Researcher: What surface does this antibody Fv cover on its target, a toxin from Actinomycetota?
The target sequence is: MGLAIADTALRHGVARADALHAVRNHIRTFDLDEGFMMHIGPSHDGTLLEVGVVTRQGRSIVIHAMPARDKFTERRRP
The starting heavy and light chains are: VH: QVQLKESGPGLVAPSQSLSITCTVSGFSLTDDDVNWVRQPPGKGLEWLGMIYPNGGTAYNSALKSRLSISKDNSKSQVFLKMNSLHTDDTARYYCARDEMSRFEYWGQGTTLTVSS VL: DIQMTQSPASLSASVGETVTITCRASGNIELALAWYQQKQGKSPQLLVYYGDYLADGVPSRFSGSGSGTQYSLKINSLQPEDFGSYYCQHLYSFPLTFGGGTKLEIK

Folding the sequences together gives this model.
């Protein structure tokens, strides 16, 4: 089973391939509540992305992706 | 502390245009999406469209030719405009914050009546 | 466009009963589904997101379930404050379509 991406997750202009790259190569992970994970990782050009993933029954679905906001890239937690 | 409040004209004649303003506080329009939803009296919810942090938009395909959503980040305001109004456009109009595909915060809504 | 078929359109039940409301999507929405409660004269309130996660402050007697194209909201041990209208919405692709709603009335 691969990583699915909701069409609406890409509404902020992040390419499908870059969202997948950022998840695969994440440098930080936040648990935002039970079952929702935010991964911070690079796009192919090195831009940091925030990518939200929901995992259920061994399936993972990207539901959110955009350039990483400051609250996820600073030392303090958001 | 997150709040949204809609304001609009209340009563408009058919064939005229609607302009409703959503004023937000407690979050930045550069961080989160805002959606517009309407509800005719006694009927269900209908999604109208949304505006993203970067200014991009998406619209309900059935209304797309008549809708325009824009915003002013510095004033914390989102604008819904709809042309060529019919009596069927009579409804309560809501704006809602969309944080990571969660419509957790809604305005109280404002009623539009389209009548001669 | 993905359409949401919600059933039943109306439902009467007594306090203490368990009720189930269903939504069927015309295409796979991959758990991108939310449930809302709307009390008379009020704005909708989020109950469930991503198929089965409860929003903050929502009582545990509410539960979401389903996958693919078929989703349900269950209310165990119905309370007087639970009557009102319920809506599903998918957030998988544009447009972000709502179901037609279910009006829950207390007998």
């Amino acid at each position: 089973m691969g990583l699915a991406i909701a069409d609406t997750a890409l509404r902020h202009g992040v390419a499908r391939a870059d969202a997948l790259h950022a998840v695969r190569n994440h440098i930080r992970t936040f648990d935002l509540d039970e079952g929702f994970m935010m991964h911070i990782g690079p796009s192919h050009d090195g831009t940091l992305l925030e990518v939200g993933v929901v995992t259920r029954q061994g399936r993972s679905i990207v539901i959110h992706a955009m350039p990483a906001r400051d609250k996820f890239t600073e030392r303090r937690r958001p | 502390q997150v709040q949204l409040k809609e304001s609009g004209p209340g009563l408009v004649a058919p064939s005229q245009s609607l302009s409703i303003t959503c004023t937000v506080s407690g979050f930045s329009l550069t961080d989160d999406d805002v959606n517009w939803v309407r509800q005719p009296p006694g009927k269900g919810l209908e999604w109208l469209g949304m505006i993203y942090p970067n200014g991009g938009t998406a619209y309900n395909s059935a209304l797309k030719s008549r809708l325009s959503i824009s915003k002013d980040n510095s004033k914390s305001q989102v604008f819904l405009k709809m042309n060529s109004l019919h009596t069927d456009d009579t409804a309560r109009y809501y704006c809602a914050r969309d944080e990571m595909s969660r419509f957790e915060y809604w305005g109280q809504g404002t009623t539009l009546t389209v009548s001669s | 466009d993905i359409q949401m078929t919600q059933s039943p359109a109306s439902l009467s039940a007594s306090v203490g009963e368990t009720v189930t409301i269903t939504c069927r999507a015309s295409g796979n929405i991959e758990l991108a589904l939310a449930w809302y409660q709307q009390k008379q004269g009020k704005s909708p309130q989020l109950l469930v997101y991503y198929g089965d996660y409860l929003a903050d402050g929502v009582p545990s007697r509410f539960s979401g379930s389903g996958s693919g194209t078929q989703y349900s909201l269950k209310i165990n041990s119905l309370q007087p404050e639970d009557f009102g209208s319920y809506y599903c919405q998918h957030l998988y692709s544009f447009p972000l379509t709502f179901g037609g709603g279910t009006k829950l009335e207390i007998k």

Modeller: It covers a short helix carrying D7 and T8, loops bearing R11, H12 and R69, and a sheet where hydrophobic F36, V54, I61 and I63 are flanked by charged E34, R56 and R59. Every structure and binding effect here is a computed prediction, with no laboratory measurement behind it. Numbering is sequential along each chain. Binder residues are marked heavy or light; all others are the target's.

Researcher: In the model, does the first step, light L31I + light Y53R, tighten or loosen the complex?

Modeller: It tightens the modelled complex and becomes the current lead. The isoleucine rests on R56 and I61, as the leucine did. The tyrosine's hydrogen bond to the G35 backbone gives way to one from the arginine to the E34 backbone, despite positive R56 nearby. The light Y50 backbone also bonds to R56. Neither mutation can be credited alone.

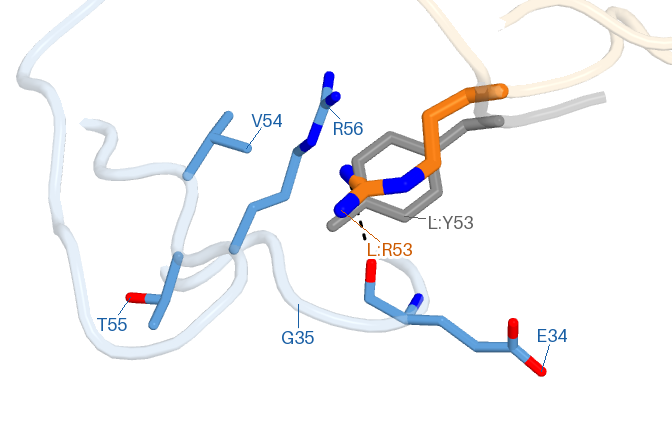
Light Y53R near E34, G35 and R56, with the old side chain gray, the new one orange and target residues blue. Dashes in these pictures mark polar contacts in a single prediction; only those that persist from model to model count as bonds in the text.

Researcher: How is predicted binding affected by heavy S101D + light R53Y?

Modeller: Very negatively, with no reliable pose emerging. The serine only grazed T8, R11 and I63. The starting design tolerated the tyrosine, so I suspect the aspartate, whose charge may be costly to bury there.

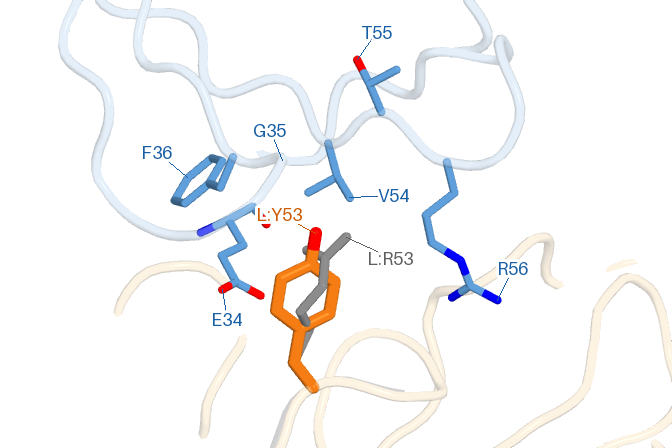
Light R53Y, laid onto the earlier design's pose, near E34, G35 and R56.

Researcher: With light I31E + light S93V, is binding tightened or loosened?

Modeller: Greatly loosened, by the look of the prediction, which cannot place the binder with confidence. The isoleucine lay against R56 and I61, and the serine against D7. Either replacement could be responsible.

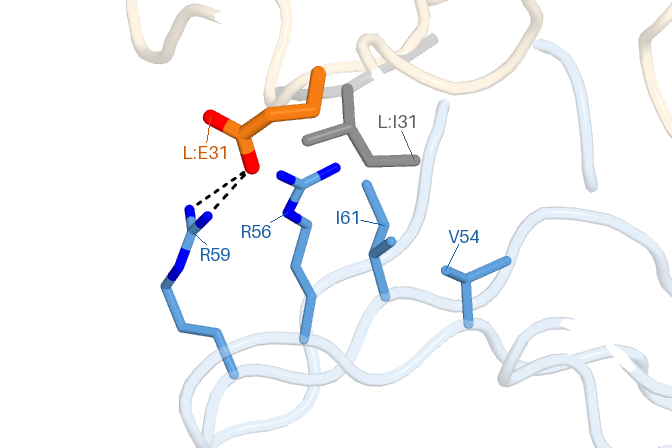
Light I31E beside R56, R59 and I61.

Researcher: Would you keep light I31D or drop it?

Modeller: Drop it; predicted binding suffers badly, and the pose is uncertain. An acid might seem suited to R56 and R59, but this position also covers I61. It probably needs a nonpolar side chain, which would fit the glutamate result too.

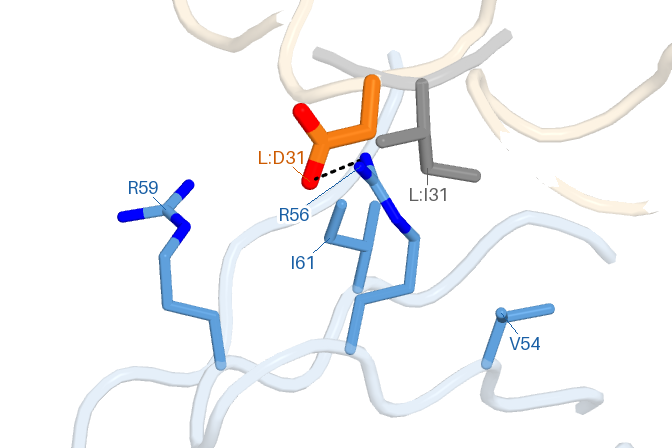
Light I31D beside R56, R59 and I61.

Researcher: Does heavy Y52R + light D52L make the binder less sticky?

Modeller: Yes, far less sticky in the model, with no dependable pose. An arginine replaces the ring that lay on R11 and H12, inviting repulsion, while the leucine cannot keep the aspartate's salt bridge to R56. Their effects aren't separable.

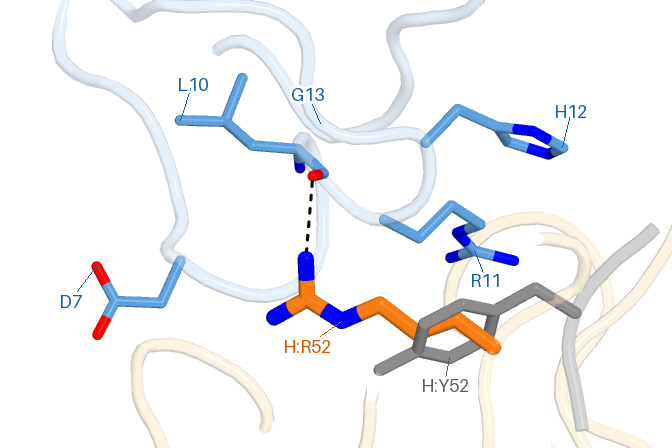
Heavy Y52R beside R11 and H12.

Researcher: Does heavy E99D tighten or loosen the complex?

Modeller: It tightens the modelled complex and is carried forward. The glutamate had no lasting target contact, whereas the shorter aspartate forms a salt bridge with R69. That apparently outweighs losses elsewhere, including heavy M100 against M38 and the light Y50 bond to R56.

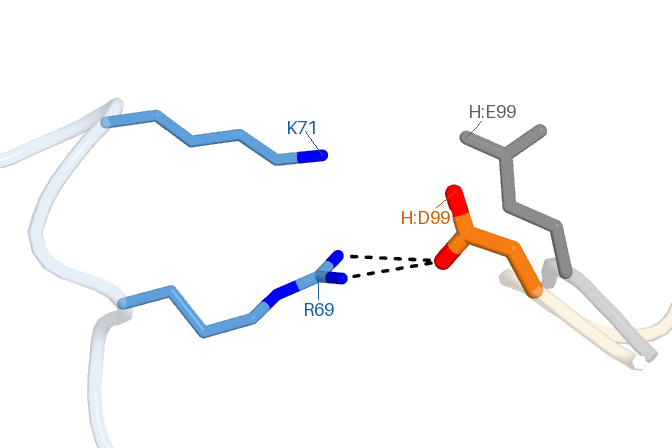
Heavy E99D near R69 and K71.

Researcher: How is binding affected by light A32G + light R53S?

Modeller: It isn't, really, in the prediction, so the current lead stays. The glycine gives up the alanine's faint contact with I63. The serine loses the arginine's hydrogen bonds to the L32 and D33 backbone but makes one to R56, perhaps an even trade.

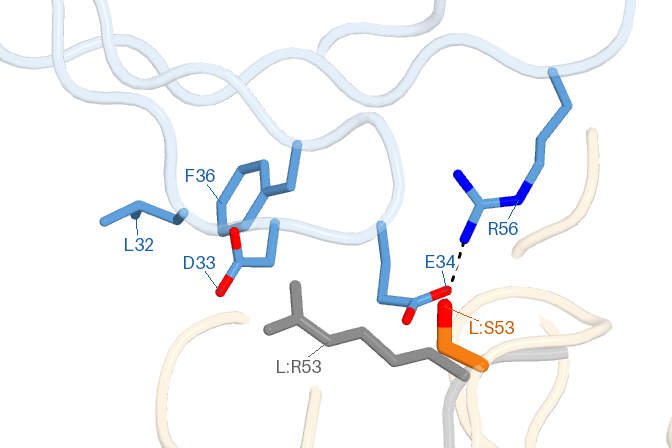
Light R53S among L32, D33, E34 and R56.

Researcher: With heavy S101N, is binding tightened or loosened?

Modeller: Tightened, going by the model, and this becomes the current lead. Where the serine hardly reached the target, the asparagine hydrogen-bonds to T8, R11 and the I63 backbone. A neutral amide can both donate and accept hydrogen bonds, which seems to suit this spot.

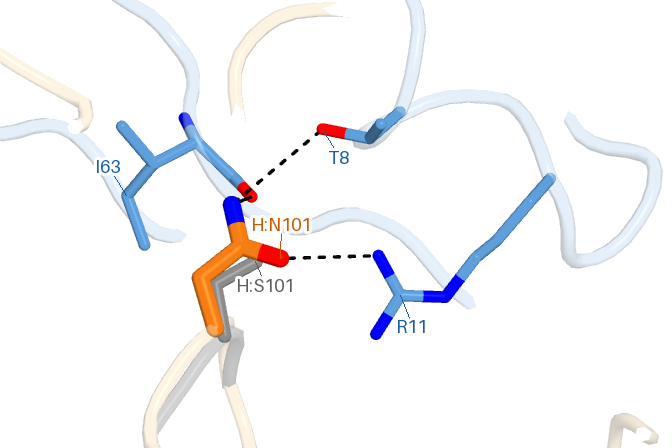
Heavy S101N among T8, R11 and I63.

Researcher: Would you keep heavy D33H + heavy D98Q?

Modeller: Drop it; predicted binding falls sharply. Both aspartates formed salt bridges with R11, and heavy D33 also bonded to H12. The replacements bond to T8 instead, and heavy N101 loses its bonds to T8 and R11. Neutral hydrogen bonds seem a poor substitute for charge pairing around R11.

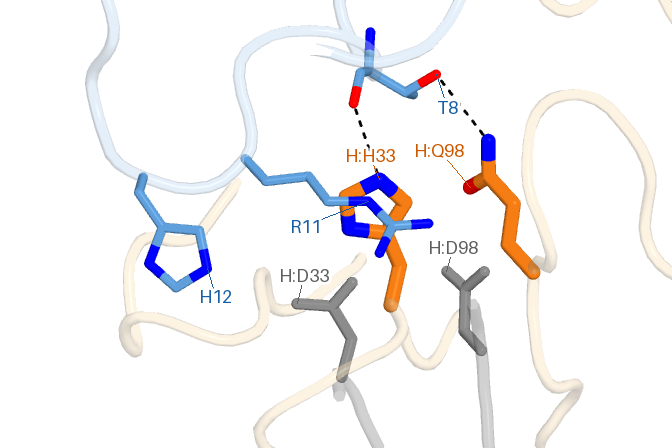
Heavy D33H + heavy D98Q around T8, R11 and H12.

Researcher: Does heavy N54Y + light R53M make the binder less sticky?

Modeller: Yes, much less, as computed. The tyrosine exchanges the asparagine's faint contact with H12 for packing against P67. The methionine lies on E34 and R56 without the arginine's backbone bonds. That polar patch may suit it poorly, though the tyrosine could share the blame.

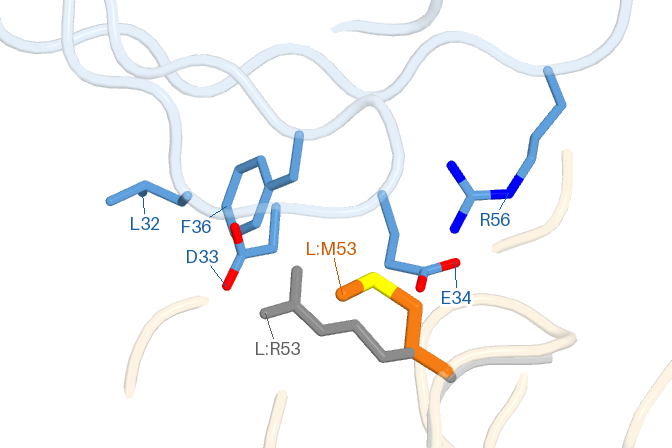
Light R53M among L32, D33, E34 and R56.

Researcher: Does heavy D99Y + light L91F tighten or loosen the complex?

Modeller: Neither; the modelled complex is about as strong, and the current lead stands. The tyrosine loses the R69 salt bridge, though heavy D31 picks one up. The phenylalanine keeps the leucine's backbone bond to T8 and adds packing on I63, while heavy D98 loses its bridge to R11. Gains and losses may cancel.

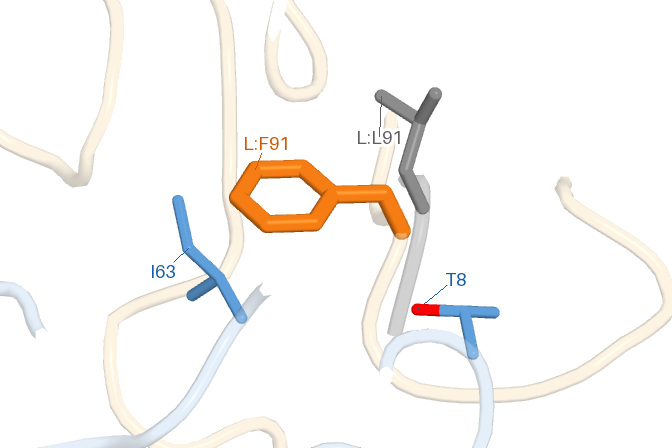
Light L91F beside T8 and I63.

Researcher: How is binding affected by heavy M100A?

Modeller: The predicted effect is strongly negative. The methionine lay against F36 and H64, and the alanine reaches only H64. A new salt bridge from heavy D99 to K71 doesn't compensate, suggesting that nonpolar bulk over F36 matters greatly.

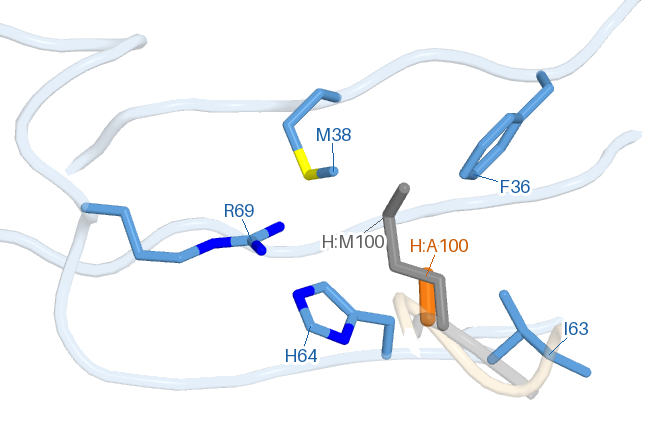
Heavy M100A near F36, M38 and H64.

Researcher: With light S93D, is binding tightened or loosened?

Modeller: Much loosened, by the look of the model. Like the serine, the aspartate sits against D7, but now two negative charges meet. Repulsion is the likely cause.

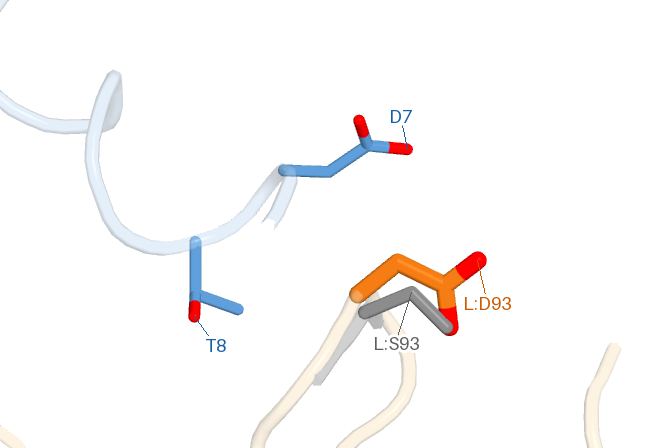
Light S93D beside D7 and T8.

Researcher: Would you keep light R53K?

Modeller: Drop it; predicted binding suffers. The lysine keeps the charge and the packing on E34 but loses the bonds to the L32 and D33 backbone. Charge alone seems insufficient. The serine variant lost those bonds too, but had one to R56 in exchange.

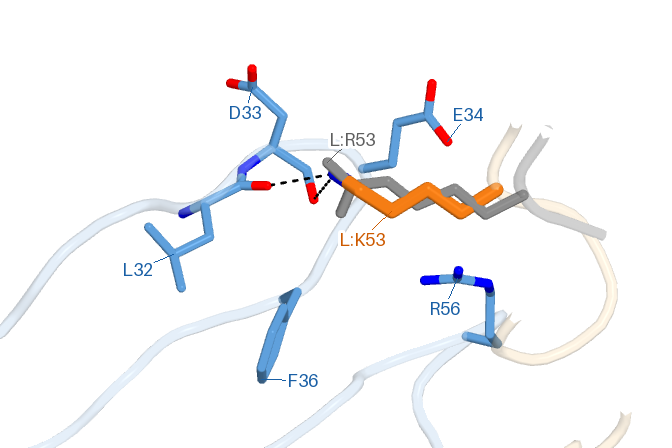
Light R53K near L32, D33 and E34.

Researcher: Does heavy M50I + heavy D98L make the binder less sticky?

Modeller: Yes, less sticky in the prediction. The methionine packed against R11 and the aspartate paired with its charge, but both replacements merely brush it. Heavy N101 also loses its hydrogen bonds, so the whole network around R11 seems to weaken.

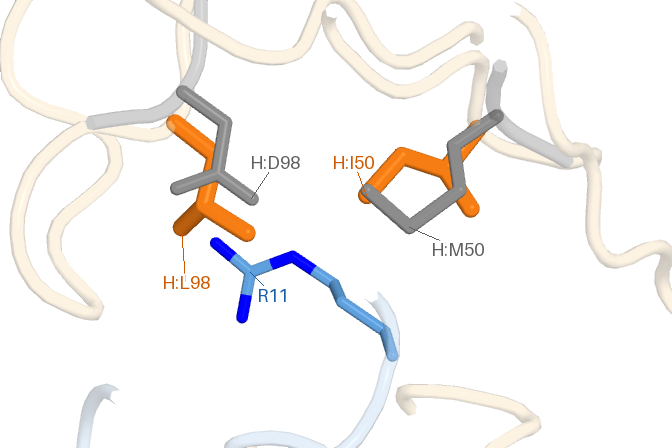
Heavy M50I + heavy D98L around R11.

Researcher: Does heavy D99L + light Y92Q tighten or loosen the complex?

Modeller: It loosens the modelled complex severely, leaving no trustworthy pose. The aspartate bridged to R69, while the tyrosine lay on A6 and bonded through its backbone to D7 and T8. An earlier variant tolerated losing that aspartate, so I tentatively suspect the missing ring.

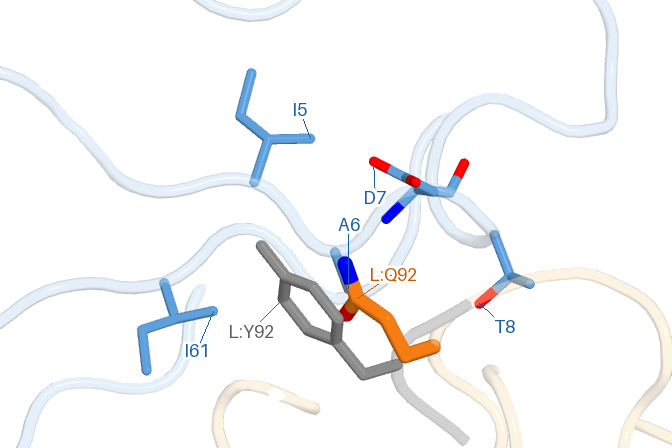
Light Y92Q near A6, D7 and T8.

Researcher: How is binding affected by light A32M + light D52S?

Modeller: Very positively, in the prediction, making this the current lead. The alanine had no persistent contact, whereas the methionine reaches A6 and I63. The serine replaces a salt bridge to R56 with a hydrogen bond. Heavy D99 adds a bridge to K71 and light Y50 regains its R56 bond, though heavy N101 lets go of T8. Filling a hydrophobic gap is a plausible reason, but the mutations share the credit.

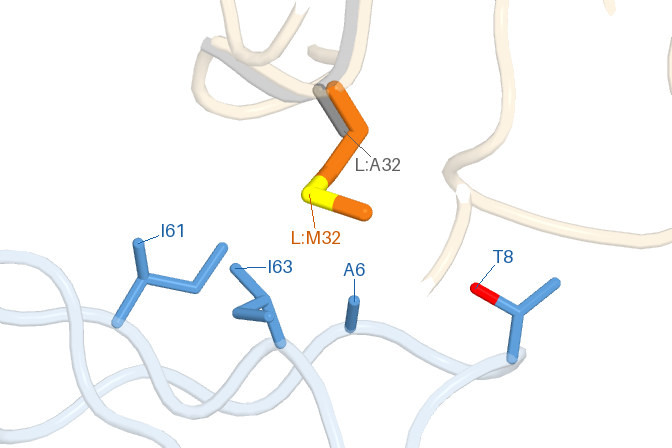
Light A32M among A6, I61 and I63.

Researcher: With light R53D, is binding tightened or loosened?

Modeller: Loosened, going by the model. By now the arginine has a salt bridge to E34 as well as its backbone bonds. The aspartate gives these up and pairs with R56, but sits near negative E34. Light S52 loses its R56 bond, and light M32 leaves A6.

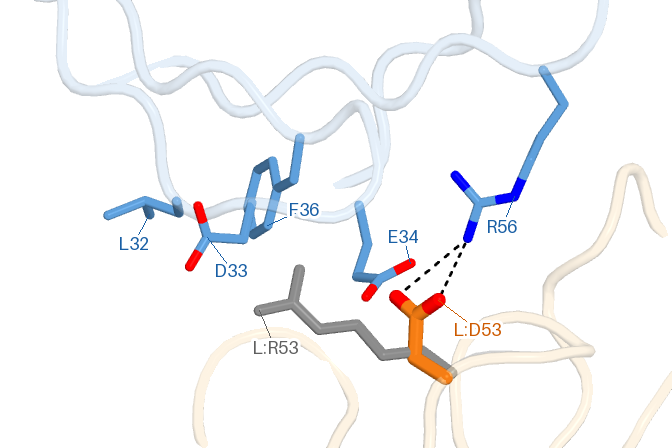
Light R53D near D33, E34 and R56.

Researcher: Which design comes out best overall?

Modeller: The one carrying heavy E99D + heavy S101N + light L31I + light A32M + light D52S + light Y53R. It has a confidently modelled interface and is predicted to bind far better than the start.
Its sequences are: VH: QVQLKESGPGLVAPSQSLSITCTVSGFSLTDDDVNWVRQPPGKGLEWLGMIYPNGGTAYNSALKSRLSISKDNSKSQVFLKMNSLHTDDTARYYCARDDMNRFEYWGQGTTLTVSS VL: DIQMTQSPASLSASVGETVTITCRASGNIEIMLAWYQQKQGKSPQLLVYYGSRLADGVPSRFSGSGSGTQYSLKINSLQPEDFGSYYCQHLYSFPLTFGGGTKLEIK

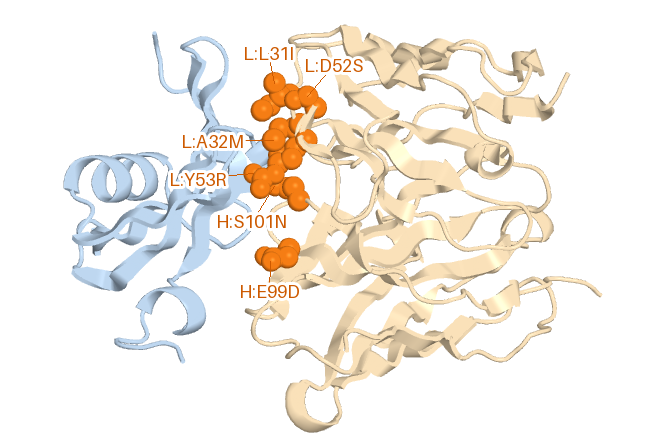
The final complex, with the target pale blue, the binder pale orange and side chains that differ from the start as orange spheres.

Researcher: What does this target want from a binder?

Modeller: The predictions favor acids facing its basic loops: heavy D33 and D98 at R11, and heavy D32 and D99 toward R69, with heavy D99 also reaching K71. Heavy N101 supplies a neutral amide between R11 and the I63 backbone.

They favor nonpolar cover on the sheet, from heavy M100 on F36, light I31 on I61 and light M32 on I63 and A6. Light Y92 holds the helix, largely through backbone bonds. At the sheet's edge, they favor hydrogen-bonding side chains, with light R53 toward D33 and E34 and light S52 at R56.

They argue against acids at light positions 31, 53 and 93, lysine in place of light R53, shrinking heavy M100, and stripping both acids from R11.